# Mutating a minibinder against a phage tail assembly protein

The target is a phage tail assembly protein from a Hyphomicrobiales bacterium, or possibly one domain of it.

Target sequence: MTKLEVKLAHPIEGSGGLLKEVVFEKQPAAKHLIAHGSFLDTKGAIKWDVLSKYINDLTNLDFSEIERLNQLDFANIGQQLADWVYLDEKK

Starting binder, a 75-residue helical miniprotein: SEEEEEEQKEIFLEFIRERAARLKKVMIERLGVSEEKAQKMTDAIVKKAEKGGIEEAFKGLDKLRRKIILILRNQ

This is the structural model for those sequences.
Amino acid sequence: MTKLEVKLAHPIEGSGGLLKEVVFEKQPAAKHLIAHGSFLDTKGAIKWDVLSKYINDLTNLDFSEIERLNQLDFANIGQQLADWVYLDEKK
Amino acid sequence: SEEEEEEQKEIFLEFIRERAARLKKVMIERLGVSEEKAQKMTDAIVKKAEKGGIEEAFKGLDKLRRKIILILRNQ
């Protein structure tokens, strides 16, 4: 899978209109790990503040848009990113 | 509205079903869990969501994912 598209149950108002999905065009690279650390802790739990930085870097959402996400939508994005990065088989 | 709330719950339920199916596949293919056991574990999470416990189901998925990640790191 070359990108990750995450549908929002609660669309948010963005600068270009209503945002119904969040798109990661590519997986995190070493620069994101160097800049922010891992968005998973050593037990595999999501570090929410670090996740927001990955979303800001890898999608078109700014921090004000990220902060407006429904809490469950934010959690779903983090879980899908974790699955894509850590559980997906590489080709 | 009540209609919007029901639609949002159905969308979350679909997310939970999709995530549960993915974790089931990982348990079977990468951890060697039997299909029956993997199905039982993920069914418990999905049934909780079907009864309206959406947040609890997301927490269950997260807890299961964490276990899978830790096992894979220790292999």

The target's site runs along a helical face from Leu72 to Leu87, flanked by Lys7 to His10 and a loop around Gly44. The binder meets it with helices 1 and 3. None of these binders has been made or assayed; all structures and binding effects are predictions.

Each trial mutates the reference, the best binder so far, and its mutations carry forward only if they improve on it.

## The Ala9 patch and the helical face

Trial 1 changes phenylalanine 12 to leucine and glutamate 55 to aspartate. Phe12 lies against target Ala9, His10, Leu72 and Asp73, and Glu55 against Leu72. With these mutations, the binder is predicted to grip the target worse. Leu12 keeps only Ala9, and Asp55 hardly reaches Leu72. Either shortened side chain could be responsible.

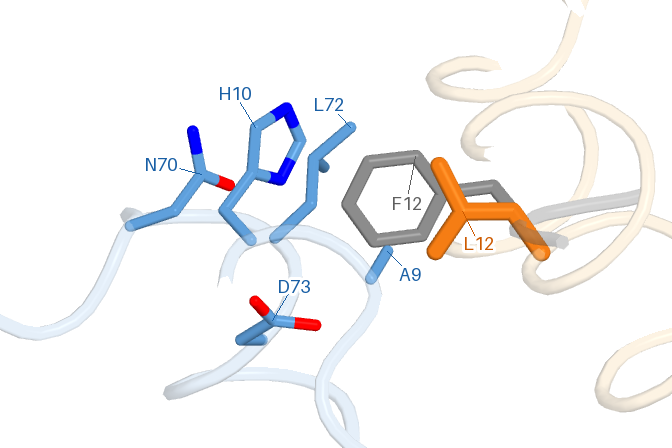
Phenylalanine 12 to leucine, with the old side chain gray, the new one orange, and target residues including Ala9, His10 and Leu72 blue. The close-ups each come from a single predicted structure, whose polar contacts are dashed; only those that persist from model to model count as bonds in the text.

Trial 2 changes the same bridging residue alone, phenylalanine 12 to valine. The computed call: binding is sharply down. Val12 only grazes target Ala9, suggesting that a large side chain is needed to span the gap between loop and helix.

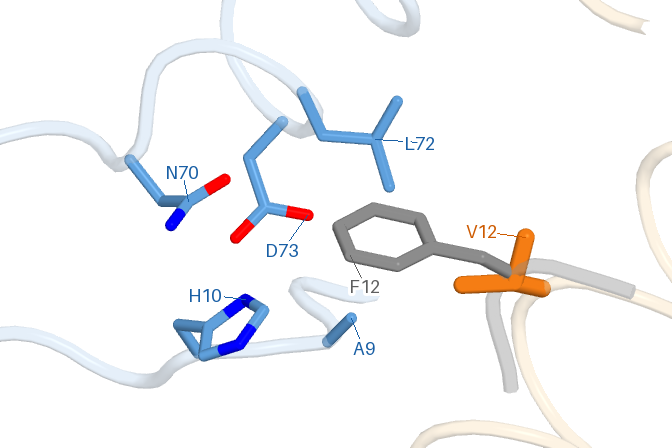
Phenylalanine 12 to valine, near target Ala9, His10 and Leu72.

Trial 3 changes arginine 30 to isoleucine and phenylalanine 58 to tyrosine. Arg30 hydrogen-bonds to the target's Leu87 backbone; Phe58 contacts Leu72 and Asn76, and its backbone bonds to Gln79. Following these mutations, the modelled complex shows severely impaired binding. Ile30 makes no lasting contact, and Tyr58 holds only Asn76, adding a hydrogen bond that apparently cannot offset the losses.

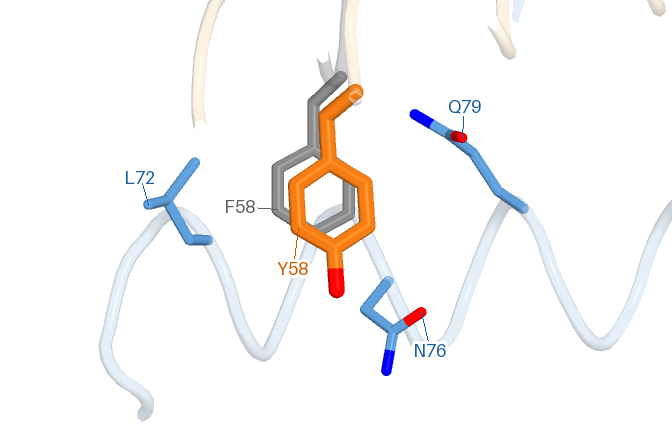
Phenylalanine 58 to tyrosine, beside target Leu72, Asn76 and Gln79.

## Around target Asp83 and Asp73

Trial 4 changes arginine 19 to glutamine and leucine 61 to phenylalanine. Arg19 rests on target Gln80 and forms a salt bridge with Asp83, while Leu61 brushes Gln79. The predicted outcome is a loss of affinity. Both new residues only skim the target, so the missing salt bridge is a plausible cause.

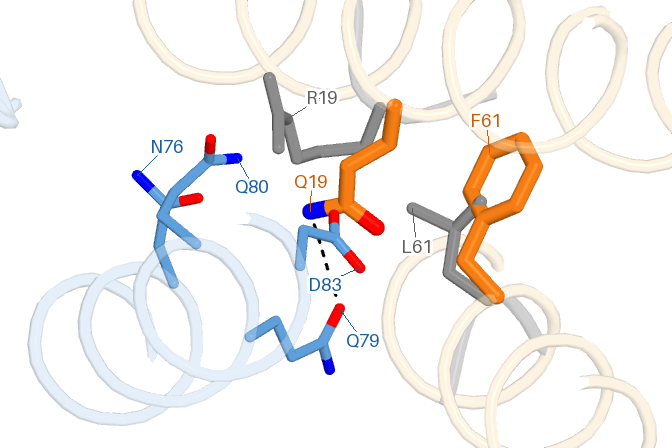
Arginine 19 to glutamine and leucine 61 to phenylalanine, near target Gln79, Gln80 and Asp83.

Trial 5 changes the salt-bridging arginine 19 to glutamate, and aspartate 62 to asparagine. Asp62 lightly touches target Ile46 and Gln79. Incorporating both is expected to reduce affinity greatly. The binder cannot be placed reliably, so its contacts are unknown, though repulsion between Glu19 and target Asp83 may contribute.

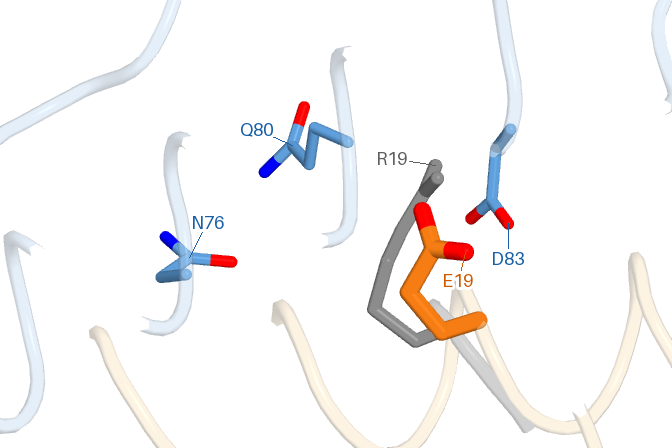
Arginine 19 to glutamate, with target Asn76, Gln80 and Asp83.

Trial 6 changes phenylalanine 12 to arginine and arginine 65 to methionine. Phe12 spans the target's Ala9 patch, and Arg65 bonds to Gln79 and pairs with Asp83. For this pair, predicted binding is much lower. Arg12 gains a salt bridge to target Asp73 and a hydrogen bond to Asn70 but loses His10. Met65 lies against Ala82, Asp83 and Leu87. These contacts seem a poor exchange for the aromatic ring and the original charge pair.

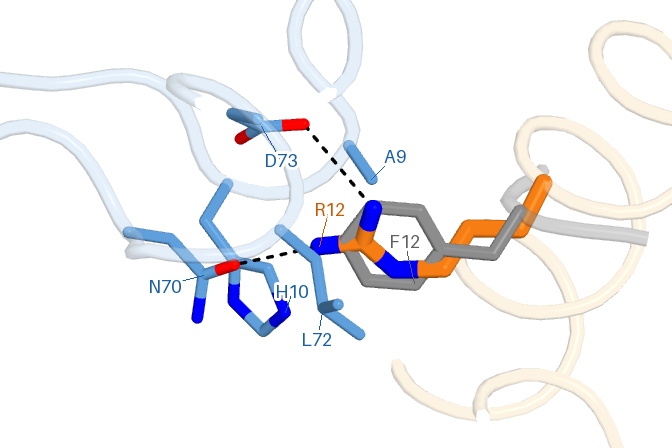
Phenylalanine 12 to arginine, among target Ala9, Asn70, Leu72 and Asp73.

Trial 7 changes arginine 19 to histidine and arginine 30 to leucine. The arginines engage target Asp83 and the Leu87 backbone, respectively. With both mutations, the modelled binder grips far worse. His19 contacts Gln79 and hydrogen-bonds to Asp83, while Leu30 scarcely meets Leu87 and Glu89. Losing the salt bridge, the backbone bond or both probably accounts for the drop.

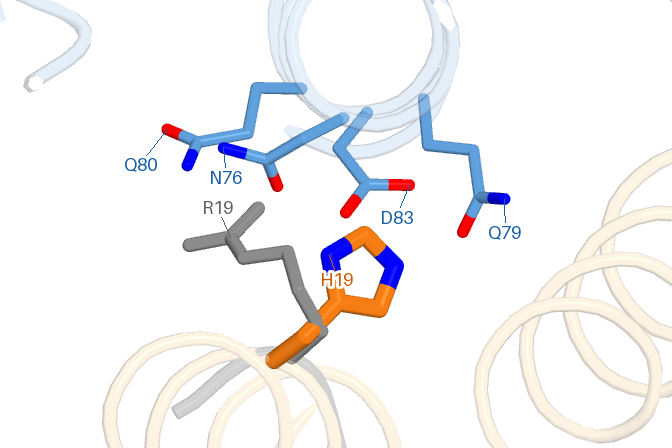
Arginine 19 to histidine, near target Gln79 and Asp83.

Trial 8 changes leucine 23 to phenylalanine. Leu23 only just reaches target Asp83 and Leu87. The computed call: binding is up, and this design becomes the reference. Phe23 settles against both residues, probably filling space that leucine leaves open. Along the same helix, binder Ile11 gains contact with target Lys7, and binder Phe15 with Val6 and Gln80.

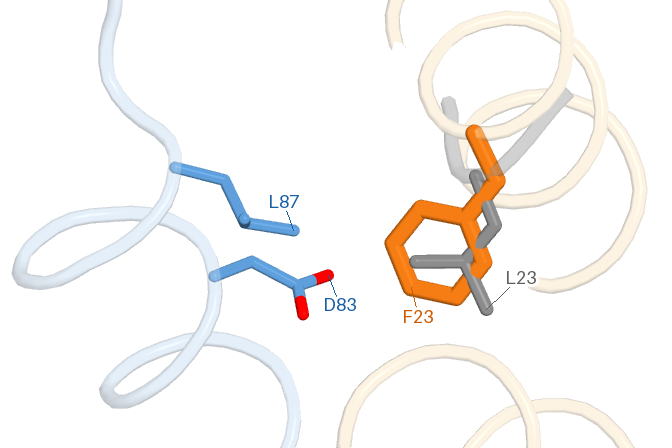
Leucine 23 to phenylalanine, beside target Asp83 and Leu87.

## The flanking loops and target Gln79

Trial 9 changes isoleucine 11 to aspartate and arginine 73 to tyrosine. Ile11 sits against target Lys7 and Ala9, while Arg73 now grazes Thr42 and Tyr86. Following these mutations, the complex shows greatly impaired predicted binding. No dependable arrangement emerges. Placing a charge at a nonpolar contact may be costly, but the two effects cannot be separated.

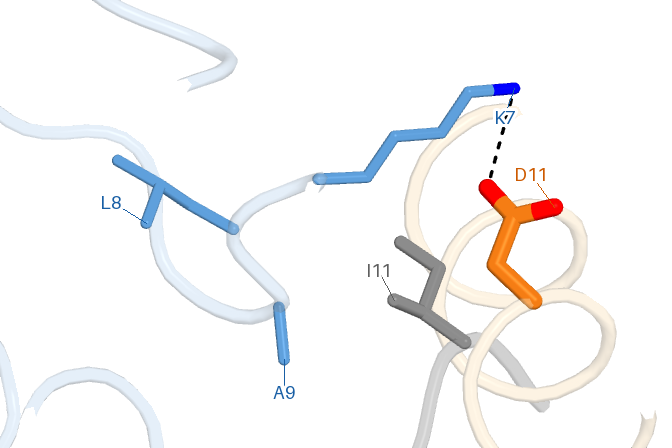
Isoleucine 11 to aspartate, with target Lys7, Leu8 and Ala9.

Trial 10 changes aspartate 62 to threonine. In this reference, Asp62 leans on target Gln79. The predicted outcome is a large loss of affinity. Thr62 hydrogen-bonds to Gln79, but binder Phe12 loses target His10, and binder Phe15 loses Val6 and Lys7. The aspartate may help position the binder as a whole.

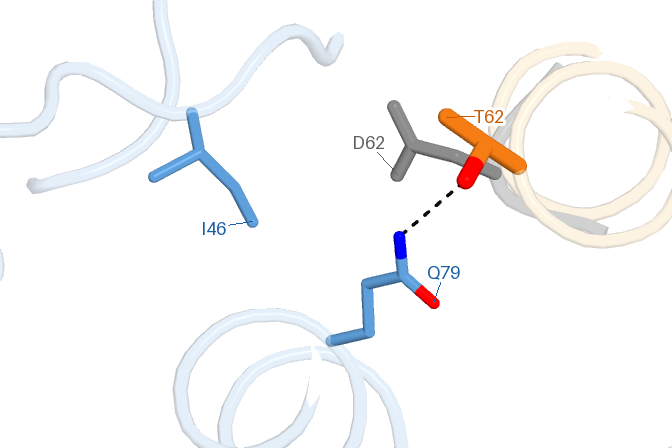
Aspartate 62 to threonine, near target Ile46 and Gln79.

Trial 11 changes isoleucine 11 to valine and arginine 65 to lysine. Ile11 contacts target Lys7 and Ala9; Arg65 now bonds to the Gly44 backbone and touches Ala82. Incorporating both is predicted to reduce affinity sharply. The binder's placement is uncertain, so contacts offer no explanation. Valine's smaller surface or lysine's more limited hydrogen bonding could matter.

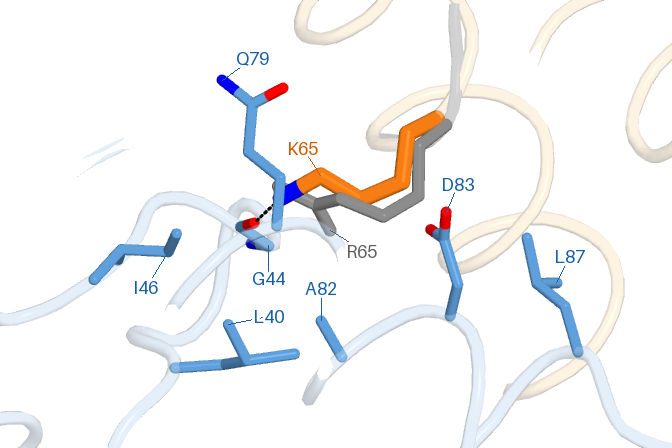
Arginine 65 to lysine, with target Gly44, Ala82 and Asp83.

Trial 12 changes arginine 22 to tyrosine and arginine 66 to isoleucine. Arg22 lies on target Asp83 and bonds to its backbone, while Arg66 covers Gly44 and Ala45. For these mutations, computed binding is much lower. Tyr22 moves its contact and hydrogen bond to Leu87, and Ile66 keeps only Ala45. Letting go of Asp83 or Gly44 may be the cost.

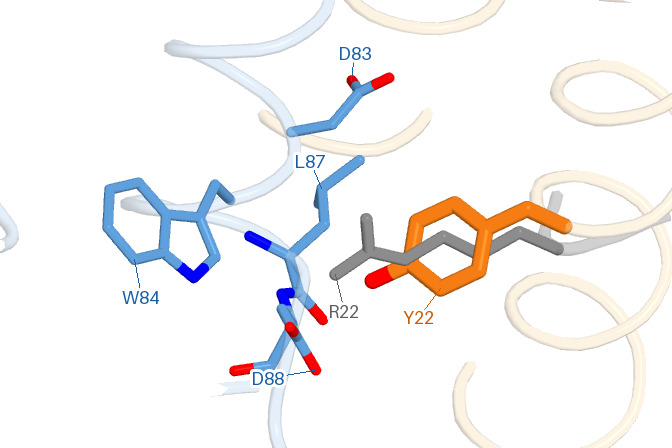
Arginine 22 to tyrosine, near target Asp83, Leu87 and Asp88.

Trial 13 changes phenylalanine 58 to leucine and arginine 66 to glutamine. Phe58 touches target Asn76 and bonds through its backbone to Gln79; Arg66 covers Gly44 and Ala45. With both mutations, the binder is predicted to grip better, and it becomes the reference. Leu58 trades Asn76 for Leu72 and keeps the backbone bond, while Gln66 preserves both loop contacts. Binder Arg65 also regains its salt bridge with target Asp83. The gain may reflect this adjusted fit, though neither mutation can be credited alone.

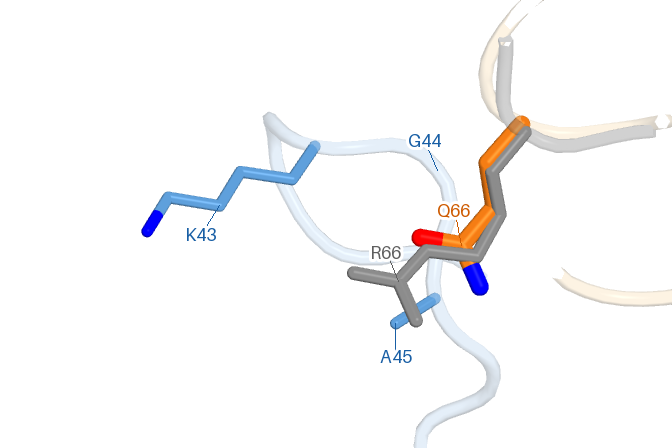
Arginine 66 to glutamine, beside target Lys43, Gly44 and Ala45.

## The Lys7 strand and the middle of the helical face

Trial 14 changes isoleucine 11 to valine and leucine 58 to lysine. Ile11 lies along target Lys7, Leu8 and Ala9, and Leu58 engages Leu72 and Gln79. Following these mutations, the modelled complex shows severely impaired binding. Its geometry is too uncertain to read. Reduced bulk at position 11 or a charge beside target Leu72 could be responsible.

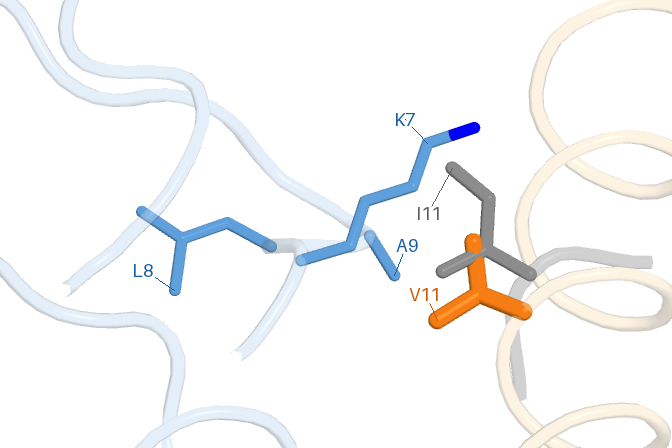
Isoleucine 11 to valine, with target Lys7, Leu8 and Ala9.

Trial 15 changes aspartate 62 to asparagine. Asp62 still rests on target Gln79. The computed call: binding is far down. Asn62 keeps that contact, but binder Arg19 loses its hydrogen bond to Gln79, and binder Phe15 leaves Val6 and Lys7. Since threonine also fares poorly here, the negative charge may matter, perhaps by organizing nearby binder arginines. The direct contact does not explain the result.

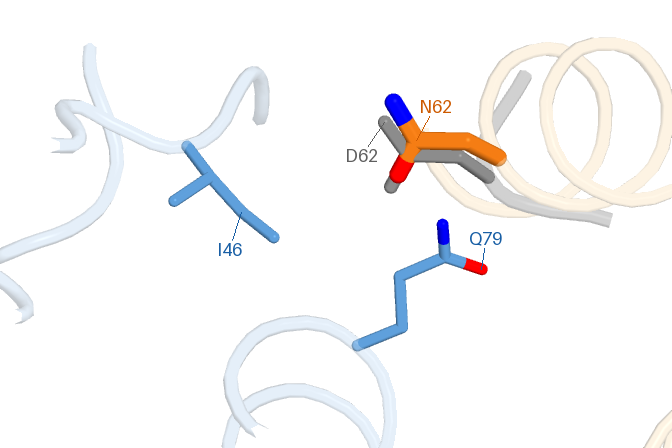
Aspartate 62 to asparagine, near target Ile46 and Gln79.

Trial 16 changes arginine 19 to asparagine. Arg19 lies against target Gln79, hydrogen-bonds to it and pairs with Asp83. The predicted outcome is a large loss of affinity. Asn19 offers only a hydrogen bond to Asp83. This single mutation suggests a need for both reach and positive charge, consistent with the glutamine, glutamate and histidine variants.

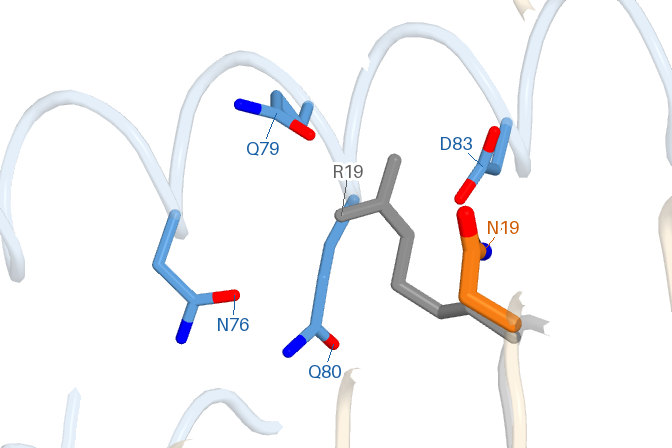
Arginine 19 to asparagine, near target Gln79 and Asp83.

Trial 17 changes phenylalanine 15 to valine and lysine 48 to leucine. Phe15 contacts target Val6, Lys7 and Gln80; Lys48, on helix 2, has no persistent target partner. Incorporating both is predicted to boost affinity, and both are kept. Val15 retains only Gln80, and Leu48 stays off the interface. Binder Phe12 gains target Asn76, and binder Arg22 regains its bond to the Asp83 backbone. Valine may let helix 1 settle better, or leucine may stabilize the binder's fold. Either way, losing Phe15's Val6 and Lys7 contacts seems insufficient to explain the position 62 results.

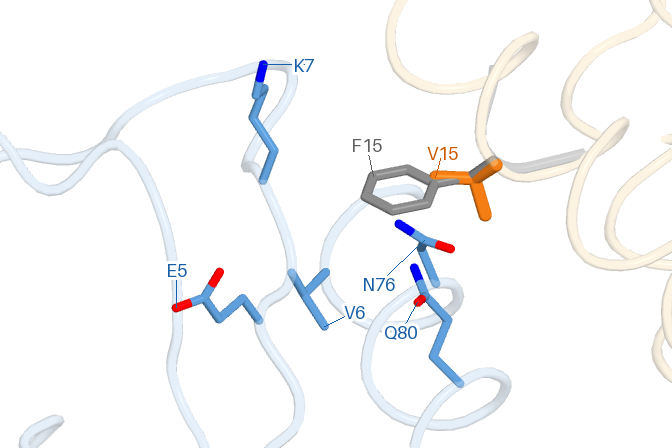
Phenylalanine 15 to valine, near target Val6, Lys7 and Gln80.

## The whole interface

The best design comes from trial 17 and carries Val15, Phe23, Leu48, Leu58 and Gln66. Its predicted binding is far better than that of the starting binder, and its interface is modelled with confidence.

Final sequence: SEEEEEEQKEIFLEVIRERAARFKKVMIERLGVSEEKAQKMTDAIVKLAEKGGIEEALKGLDKLRQKIILILRNQ

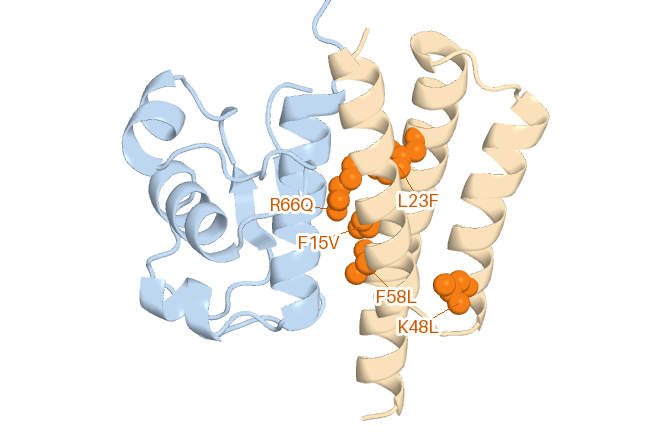
The final complex, with the target pale blue, the binder pale orange and the mutated side chains as orange spheres.

The predictions favor aromatic residues at two points on binder helix 1: Phe12 between target Ala9 and Leu72, and Phe23 against Asp83 and Leu87. Between them they favor a long, positive Arg19 reaching target Gln79 and Asp83, with an acidic Asp62 on helix 3 beside Gln79. Single mutations support each of these choices.

Paired mutations give less certain support for keeping binder Ile11 against target Lys7 and Ala9, and arginines 22, 30 and 65 around target Asp83, Leu87 and Asp88. Smaller side chains are accommodated at binder positions 15, 58 and 66, as valine, leucine and glutamine. The predictions argue against shrinking position 12, shortening or neutralizing position 19, and removing the charge at position 62, even when the replacement offers a hydrogen bond of its own.